Nanobody variants against a RelE/StbE family toxin

An arginine near the end of a helix, with a long aliphatic stem and a positively charged tip, marks this site on a RelE/StbE family addiction module toxin from Coriobacteriia. Around it lie other basic residues, several hydrophobic side chains and the toxin's N-terminus.

Target sequence: MSVYELVFTRGAQSEYAALDGSVRNMVDKGLARLRVRPDEIGKQLSGPLASCRELKFRADGLRVIYRIRNGQVCIVDILAIGQRDRGKVFTDAQRRL

Starting nanobody (VHH) sequence: QVQLQESGGGLVQAGGSLRLSCAASGYPHSNDTIAWYRQAPGKEREFVAAIFFYGDYDYADSVKGRFTISRDNAKNTVYLQMNSLKPEDTAVYYCAARSFFFSQAREYWGQGTQVTVSS

Co-folded model of the target and the binder:
């Protein structure tokens, strides 16, 4: 098991910056866990996002969509952060692959 | 500027105990996630235990119930209490610190401390 770096897409960076304080605190906890064990805490997605995982939060419908890349450097791509409402976060993640 | 130093390793008989320390300098680590990793000869570095910036813990399945991670903020030190040690626990143990601020994230590692468990 390797130590991971988080890499945000430009869109995910914007979405992260827009989070309010209480929601950002919750996301920060999830991100900390992703840096340690990204393959243990998220759920694998299917279909066009089969290479991706989602991290769910207690807040209504909030998701972090991410992808693990194992190579010489182990990386977690943070693809999208947002509500699952009407599938937008998944559509955005797919466009950012 | 940030430095981590592991200590407490050594040779111990199977079934014995050791307490590892990870002392940090250069910043207050109460805001960082601290994790222990280990690497045995010829194997990949593997996760052992973590204490998160928000106070929760995680353990690898292979060490649950035997190892306990704890933090002493006054001493800027994280401990790994290792009980019921097995020969399979033989490895170099590293602590790592991960900055709380993800946009400025830095990763810091100690030099490692050898733990050898004889059968």
């Amino acid at each position: 098991m390797s130590v991971y770096e988080l890499v945000f897409t430009r869109g995910a960076q914007s979405e992260y910056a827009a989070l309010d304080g209480s929601v950002r605190n919750m996301v920060d906890k999830g991100l900390a866990r992703l840096r340690v064990r990204p393959d243990e805490i998220g759920k694998q997605l299917s279909g066009p996002l089969a290479s991706c995982r989602e991290l769910k939060f207690r807040a209504d419908g909030l998701r972090v969509i991410y992808r693990i890349r194992n190579g010489q450097v182990c990386i977690v791509d943070i693809l999208a952060i947002g509500q699952r409402d009407r599938g937008k976060v998944f559509t955005d993640a797919q466009r950012r692959l | 500027q940030v430095q981590l130093q592991e200590s407490g390793g050594g040779l111990v008989q199977a079934g014995g105990s050791l307490r590892l320390s990870c002392a940090a300098s250069g910043y207050p680590h109460s805001n960082d996630t601290i994790a222990w990793y280990r690497q045995a000869p010829g194997k990949e570095r593997e996760f052992v235990a973590a204490i998160f910036f928000y106070g929760d813990y995680d353990y690898a399945d292979s060490v649950k119930g035997r190892f306990t991670i704890s933090r002493d903020n006054a001493k800027n030190t994280v401990y790994l209490q290792m009980n019921s040690l097995k020969p399979e626990d033989t490895a170099v143990y590293y602590c790592a610190a991960r900055s709380f601020f993800f946009s400025q994230a830095r990763e810091y590692w100690g030099q490692g401390t050898q733990v050898t468990v004889s059968s």

All structures and outcomes here are computed, and none comes from an experiment. Residues are numbered sequentially along each chain, without an antibody scheme. Each design is built on, and compared with, the best so far, called the parent.

1. What does T33V/A50S/F52V/F53Y do to the starting nanobody? Computed binding goes down, and the parent stays. Binder Phe52 originally rests on target Ala32 and Arg33, and Phe53 on target Asp28, Lys29 and Ala32, while Thr33 and Ala50 only graze the helix. The variant cannot be placed reliably. Lost aromatic packing is a plausible cause, but no substitution is tested alone.

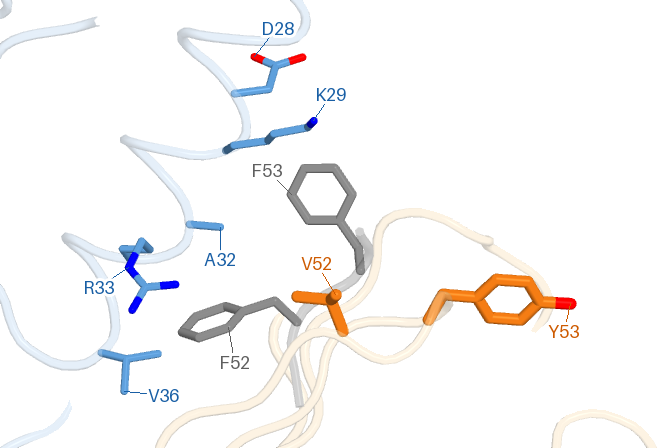
F53Y and F52V, overlaid on the parent's pose near target Asp28, Lys29, Ala32 and Arg33, with old side chains gray, new ones orange and target residues blue. The close-ups each come from a single predicted structure, whose polar contacts are dashed; the description keeps to bonds found in a majority of the models.

2. How does R98E/F100R fare? Predicted affinity is higher, and this design becomes the parent. Binder Arg98 holds a positive charge close to target Arg35. Glu98 forms a salt bridge there instead, still lying against target Val3 but giving up a hydrogen bond to the target's Tyr4 backbone. Position 100 makes little contact before or after, so relief of charge repulsion is the likelier explanation.

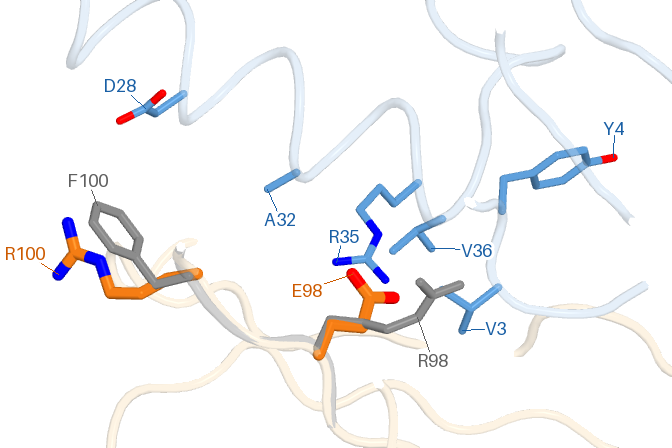
R98E and F100R with target Val3, Tyr4, Asp28 and Arg35.

3. What follows from F52T/E98Q/R106Q/E107M? The set is predicted to destabilize the complex greatly and is dropped. It removes the ring covering target Ala32, Arg33 and Val36, neutralizes the partner of target Arg35, and alters two binder residues at the fringe of the interface. No dependable pose emerges to show which loss matters most.

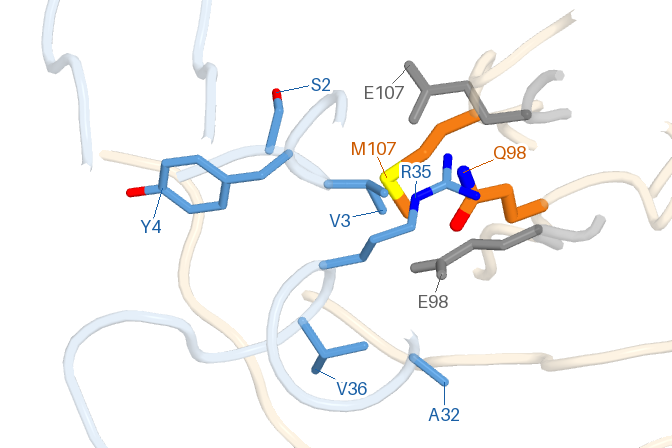
E98Q and E107M, superimposed on the parent's pose beside target Val3 and Arg35.

4. Does F53N/F102P change the prediction? Yes, computed binding goes down sharply. In the parent, Phe53 lies along the target helix and Phe102 nestles among target Leu6, Asp28, Leu31, Ala32 and Arg35. The variant's position is uncertain, but neither replacement offers a broad hydrophobic face, and proline may also distort CDR3.

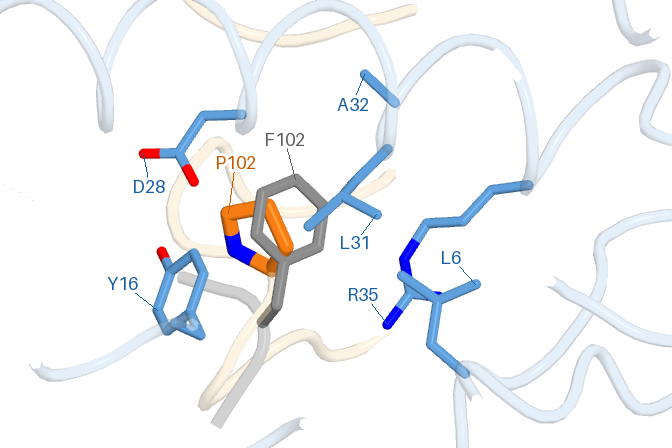
F102P among target Leu6, Asp28, Leu31, Ala32 and Arg35.

5. What about Y54F alone? It is predicted to be harmless, with no clear gain, so the parent keeps Tyr54. Either ring in this CDR2 position leans on target Lys29, and phenylalanine also reaches target Arg33. The hydroxyl appears to contribute little.

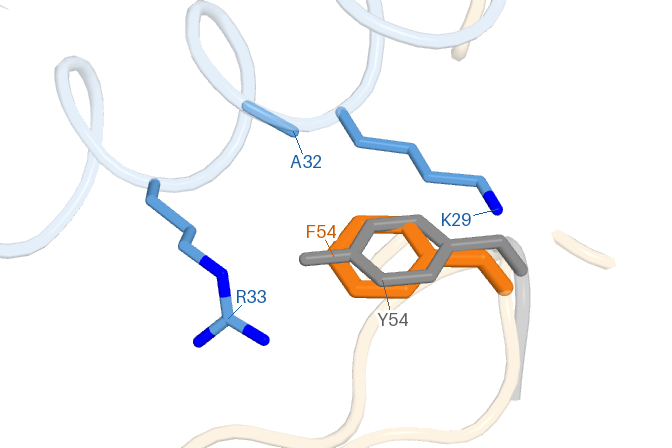
Y54F beside target Lys29, Ala32 and Arg33.

6. Where does F52L/R106F lead? Predicted affinity is much lower, and no trustworthy pose is found. Binder Arg106 only brushes target Arg35, whereas Phe52 spans target Ala32, Arg33 and Val36. Leucine, though hydrophobic, may be a poor stand-in for a flat ring, but the substitution at 106 could share the blame.

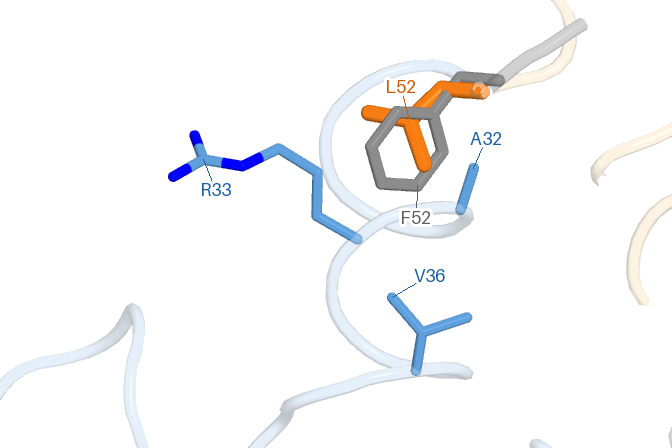
F52L against target Ala32, Arg33 and Val36.

7. What is the effect of E98A? It is predicted to be helpful and is carried forward. Alanine surrenders the salt bridge to target Arg35 and scarcely reaches target Val3. Elsewhere, binder Ala35 now meets target Val36, and framework Tyr37 gains hydrogen bonds to the backbone of target Ser2 and Val36. A small residue at 98 may let the surfaces settle together, outweighing the lost charge pair.

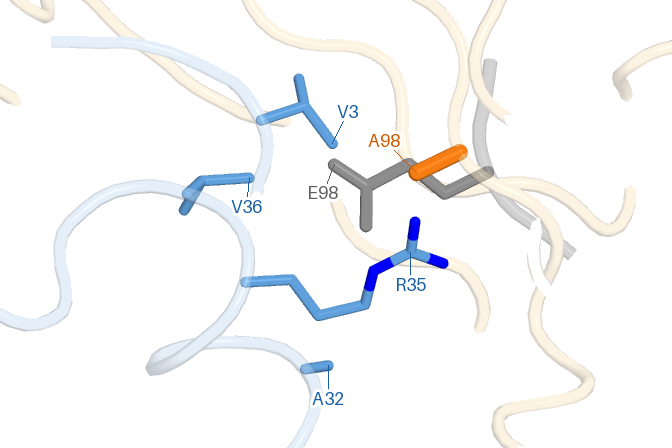
E98A near target Val3, Arg35 and Val36.

8. How does Y54N/A98E compare? It underperforms badly in silico and cannot be positioned with confidence. Glu98 undoes the previous gain, and Asn54 removes the ring that rests on target Lys29. The drop exceeds what the reversal alone would suggest, so that ring probably matters.

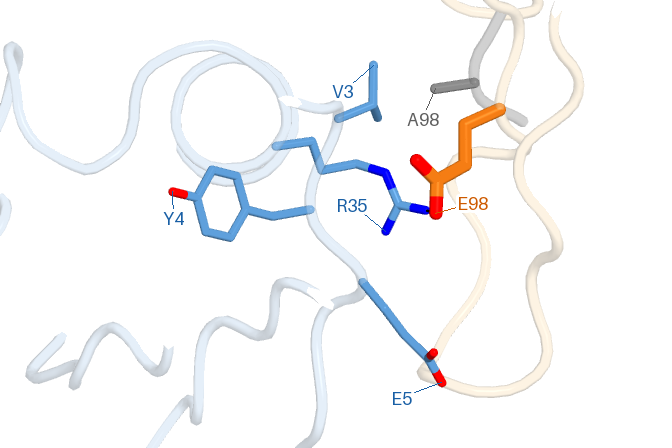
A98E near target Val3, Tyr4, Glu5 and Arg35.

9. What happens with A35L/Y54F/S99D/A105P? The combination is predicted to stabilize the complex and becomes the parent. Binder Leu35 reaches target Val3 as well as Val36, and Phe54 adds contact with target Arg33. Binder Asp99 keeps a backbone hydrogen bond to target Arg35, while Pro105 stays peripheral. Nearby, binder Asp56 gains a salt bridge to target Arg33, and Tyr37 shifts a hydrogen bond from target Val36 to Val3, although framework Arg45 and Trp109 lose some N-terminal contact. This design alone cannot apportion the credit.

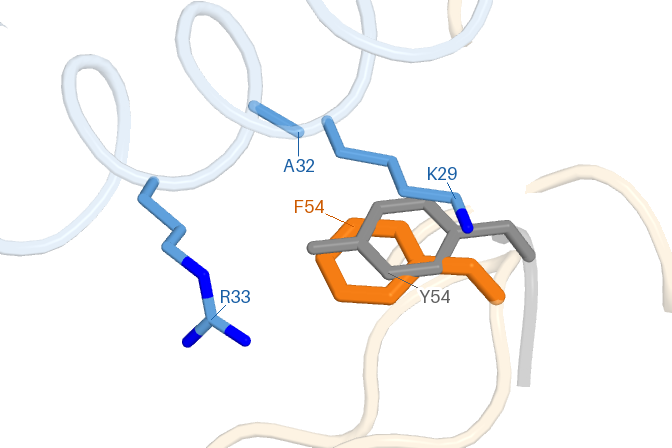
Y54F with target Lys29, Ala32 and Arg33.

10. What comes of F54G/D58E? Computed binding goes down steeply, leaving no reliable pose. Glycine strips away the ring lying on target Lys29 and Arg33 and may loosen CDR2. Glutamate keeps the charge of binder Asp58, but its extra length might fit the salt bridge with target Arg37 less well. The two effects cannot be separated.

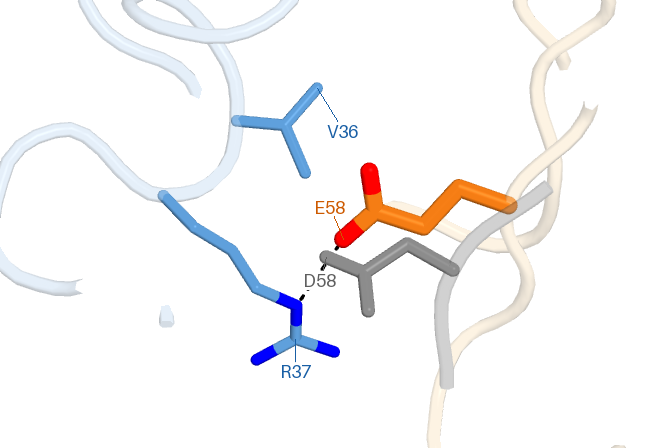
D58E beside target Val36 and Arg37.

11. Does D99S make a difference? Predicted affinity is about the same, and Asp99 is retained. The backbone hydrogen bond from binder position 99 to target Arg35 fades to a glancing contact. Neither that bond nor the negative charge seems to account for the gain in design 9.

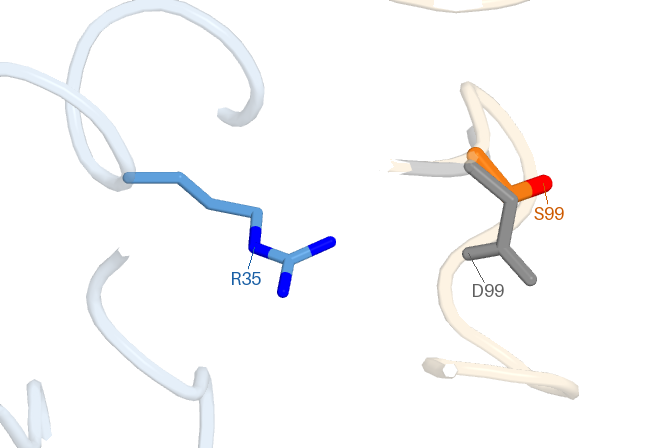
D99S next to target Arg35.

12. And L35A? It is predicted to be harmful, so Leu35 stays. Alanine still touches target Val36 but falls short of Val3, and binder Tyr37 moves its hydrogen bond from target Val3 back to Val36. New salt bridges, from binder Asp58 and Asp99 to target Arg33 and Arg35 respectively, do not compensate. Leucine probably earns its place by bridging the valines.

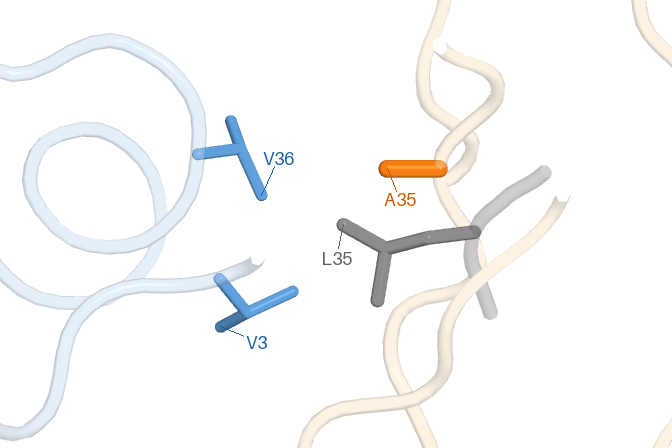
L35A with target Val3 and Val36.

13. How does the complex respond to F52D? The substitution is predicted to destabilize it severely. Binder Phe52 covers target Ala32, Arg33 and Val36, and the aspartate variant has no convincing pose. An acid might seem suited to the neighboring arginine, but burying a charge against alanine and valine is likely to be costly, as is losing the ring.

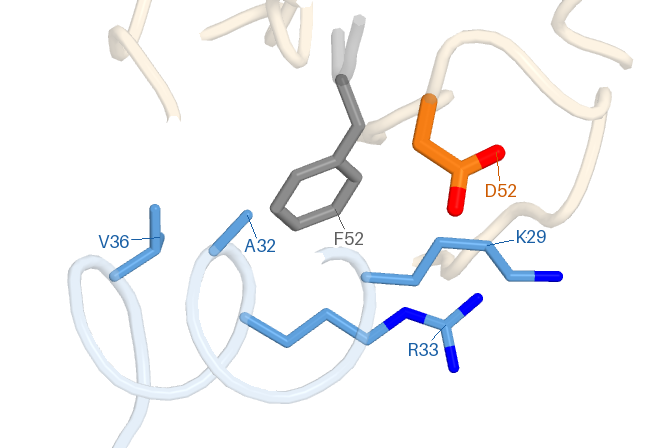
F52D near target Lys29, Ala32, Arg33 and Val36.

14. What does F102R bring? Predicted affinity is lower. Binder Phe102 fills a pocket lined by target Leu6, Phe8, Asp28, Leu31, Ala32 and Arg35, whereas arginine lies against only target Phe8 and Tyr16. Binder Asp99 gains a salt bridge to target Arg35, but Tyr37 loses its bond to target Val3. The largely nonpolar pocket appears to prefer a ring to a charged chain.

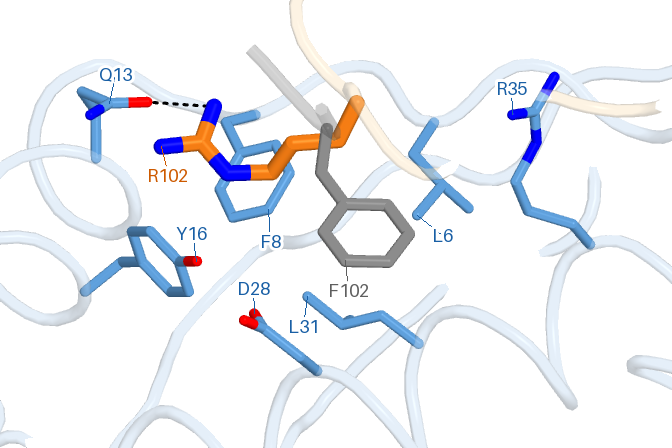
F102R among target Leu6, Phe8, Tyr16, Leu31 and Arg35.

15. How does D99E turn out? It underperforms the parent in silico. The charge and the backbone hydrogen bond to target Arg35 both persist, so the local contacts do not explain the result. Farther away, binder Tyr37 loses its hydrogen bond to target Val3, which may reflect a small shift in seating.

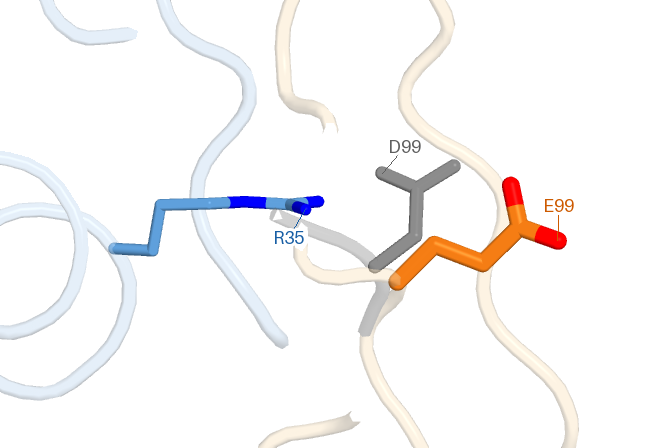
D99E next to target Arg35.

16. What results from D58K/A98D/D99I/F102G? The set is predicted to be very harmful, and the nanobody adopts a different pose. Lys58 lies by target Val3 and Glu5, Asp98 pairs with target Arg69, Ile99 meets target Arg10, and Gly102 skims target Arg95 and Arg96. Emptying the pocket and reversing the charge that faces target Arg37 plausibly undermine the original arrangement together.

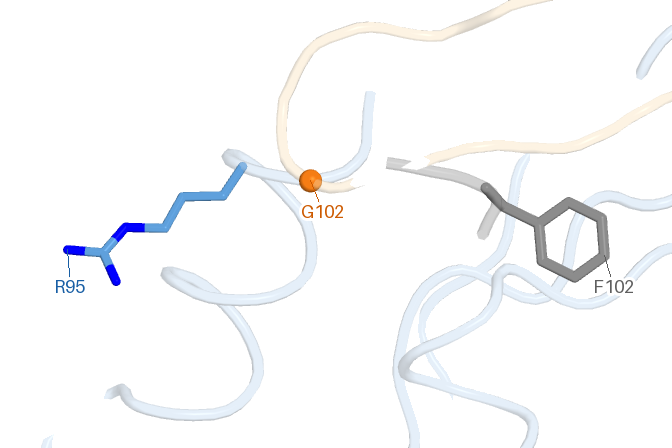
F102G near target Arg95, with the parent overlaid on the new pose.

17. What does F52E do? Computed binding goes down by a wide margin, and the variant's placement is unresolved. Glutamate is longer than aspartate but seems no better able to replace the ring over target Ala32, Arg33 and Val36. Both single substitutions point to a need for nonpolar packing here.

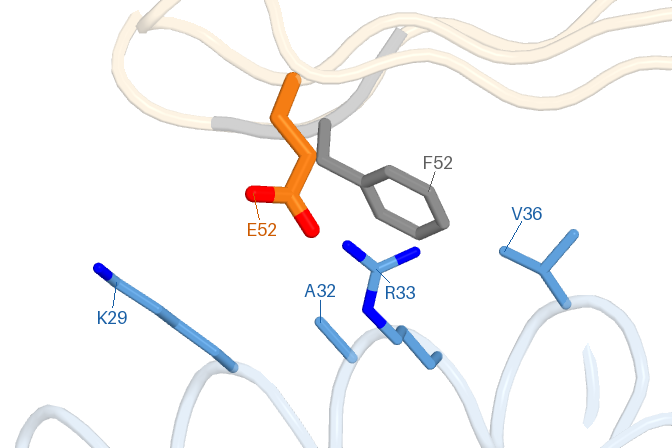
F52E, superimposed on the parent's pose near target Ala32, Arg33 and Val36.

The best overall is design 9, which differs from the start by A35L/Y54F/R98A/S99D/F100R/A105P. Its predicted affinity is far higher than the starting nanobody's, and its interface is modelled with moderate confidence.

Final sequence: QVQLQESGGGLVQAGGSLRLSCAASGYPHSNDTILWYRQAPGKEREFVAAIFFFGDYDYADSVKGRFTISRDNAKNTVYLQMNSLKPEDTAVYYCAAADRFFSQPREYWGQGTQVTVSS

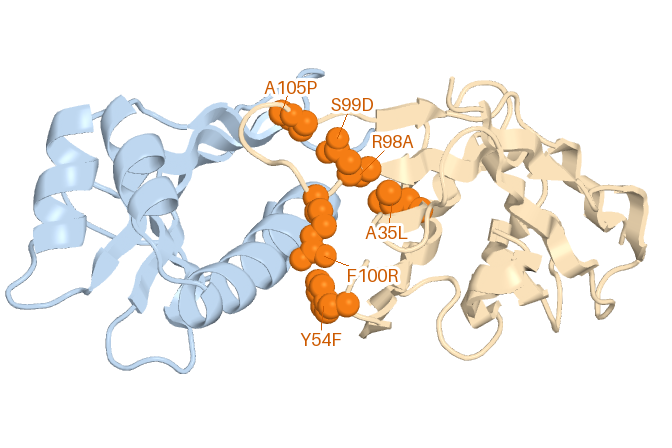
The whole final complex, with the target pale blue, the binder pale orange and side chains that differ from the start as orange spheres.

What does this target want from a binder? The predictions favor aromatic rings along its helix, most clearly binder Phe52 over target Ala32, Arg33 and Val36, and binder Phe102 in the pocket by target Leu6, Phe8 and Leu31. Rings at binder 53 and 54 also appear useful, although they are removed only alongside other substitutions, and either tyrosine or phenylalanine serves at 54.

Toward the target's N-terminus, the predictions favor leucine at binder 35 and a small alanine at 98, with framework Tyr37 and Arg45 hydrogen bonding to the target backbone. Around this core, binder Asp56, Asp58 and Glu107 pair with target Arg33, Arg37 and Arg35 respectively, and position 99 accepts serine or aspartate.

The choices to avoid are acids at binder 52, arginine at 102, glutamate at 99 and probably arginine at 98. Basic as this site is, the predictions favor close hydrophobic fit over an extra salt bridge gained at its expense.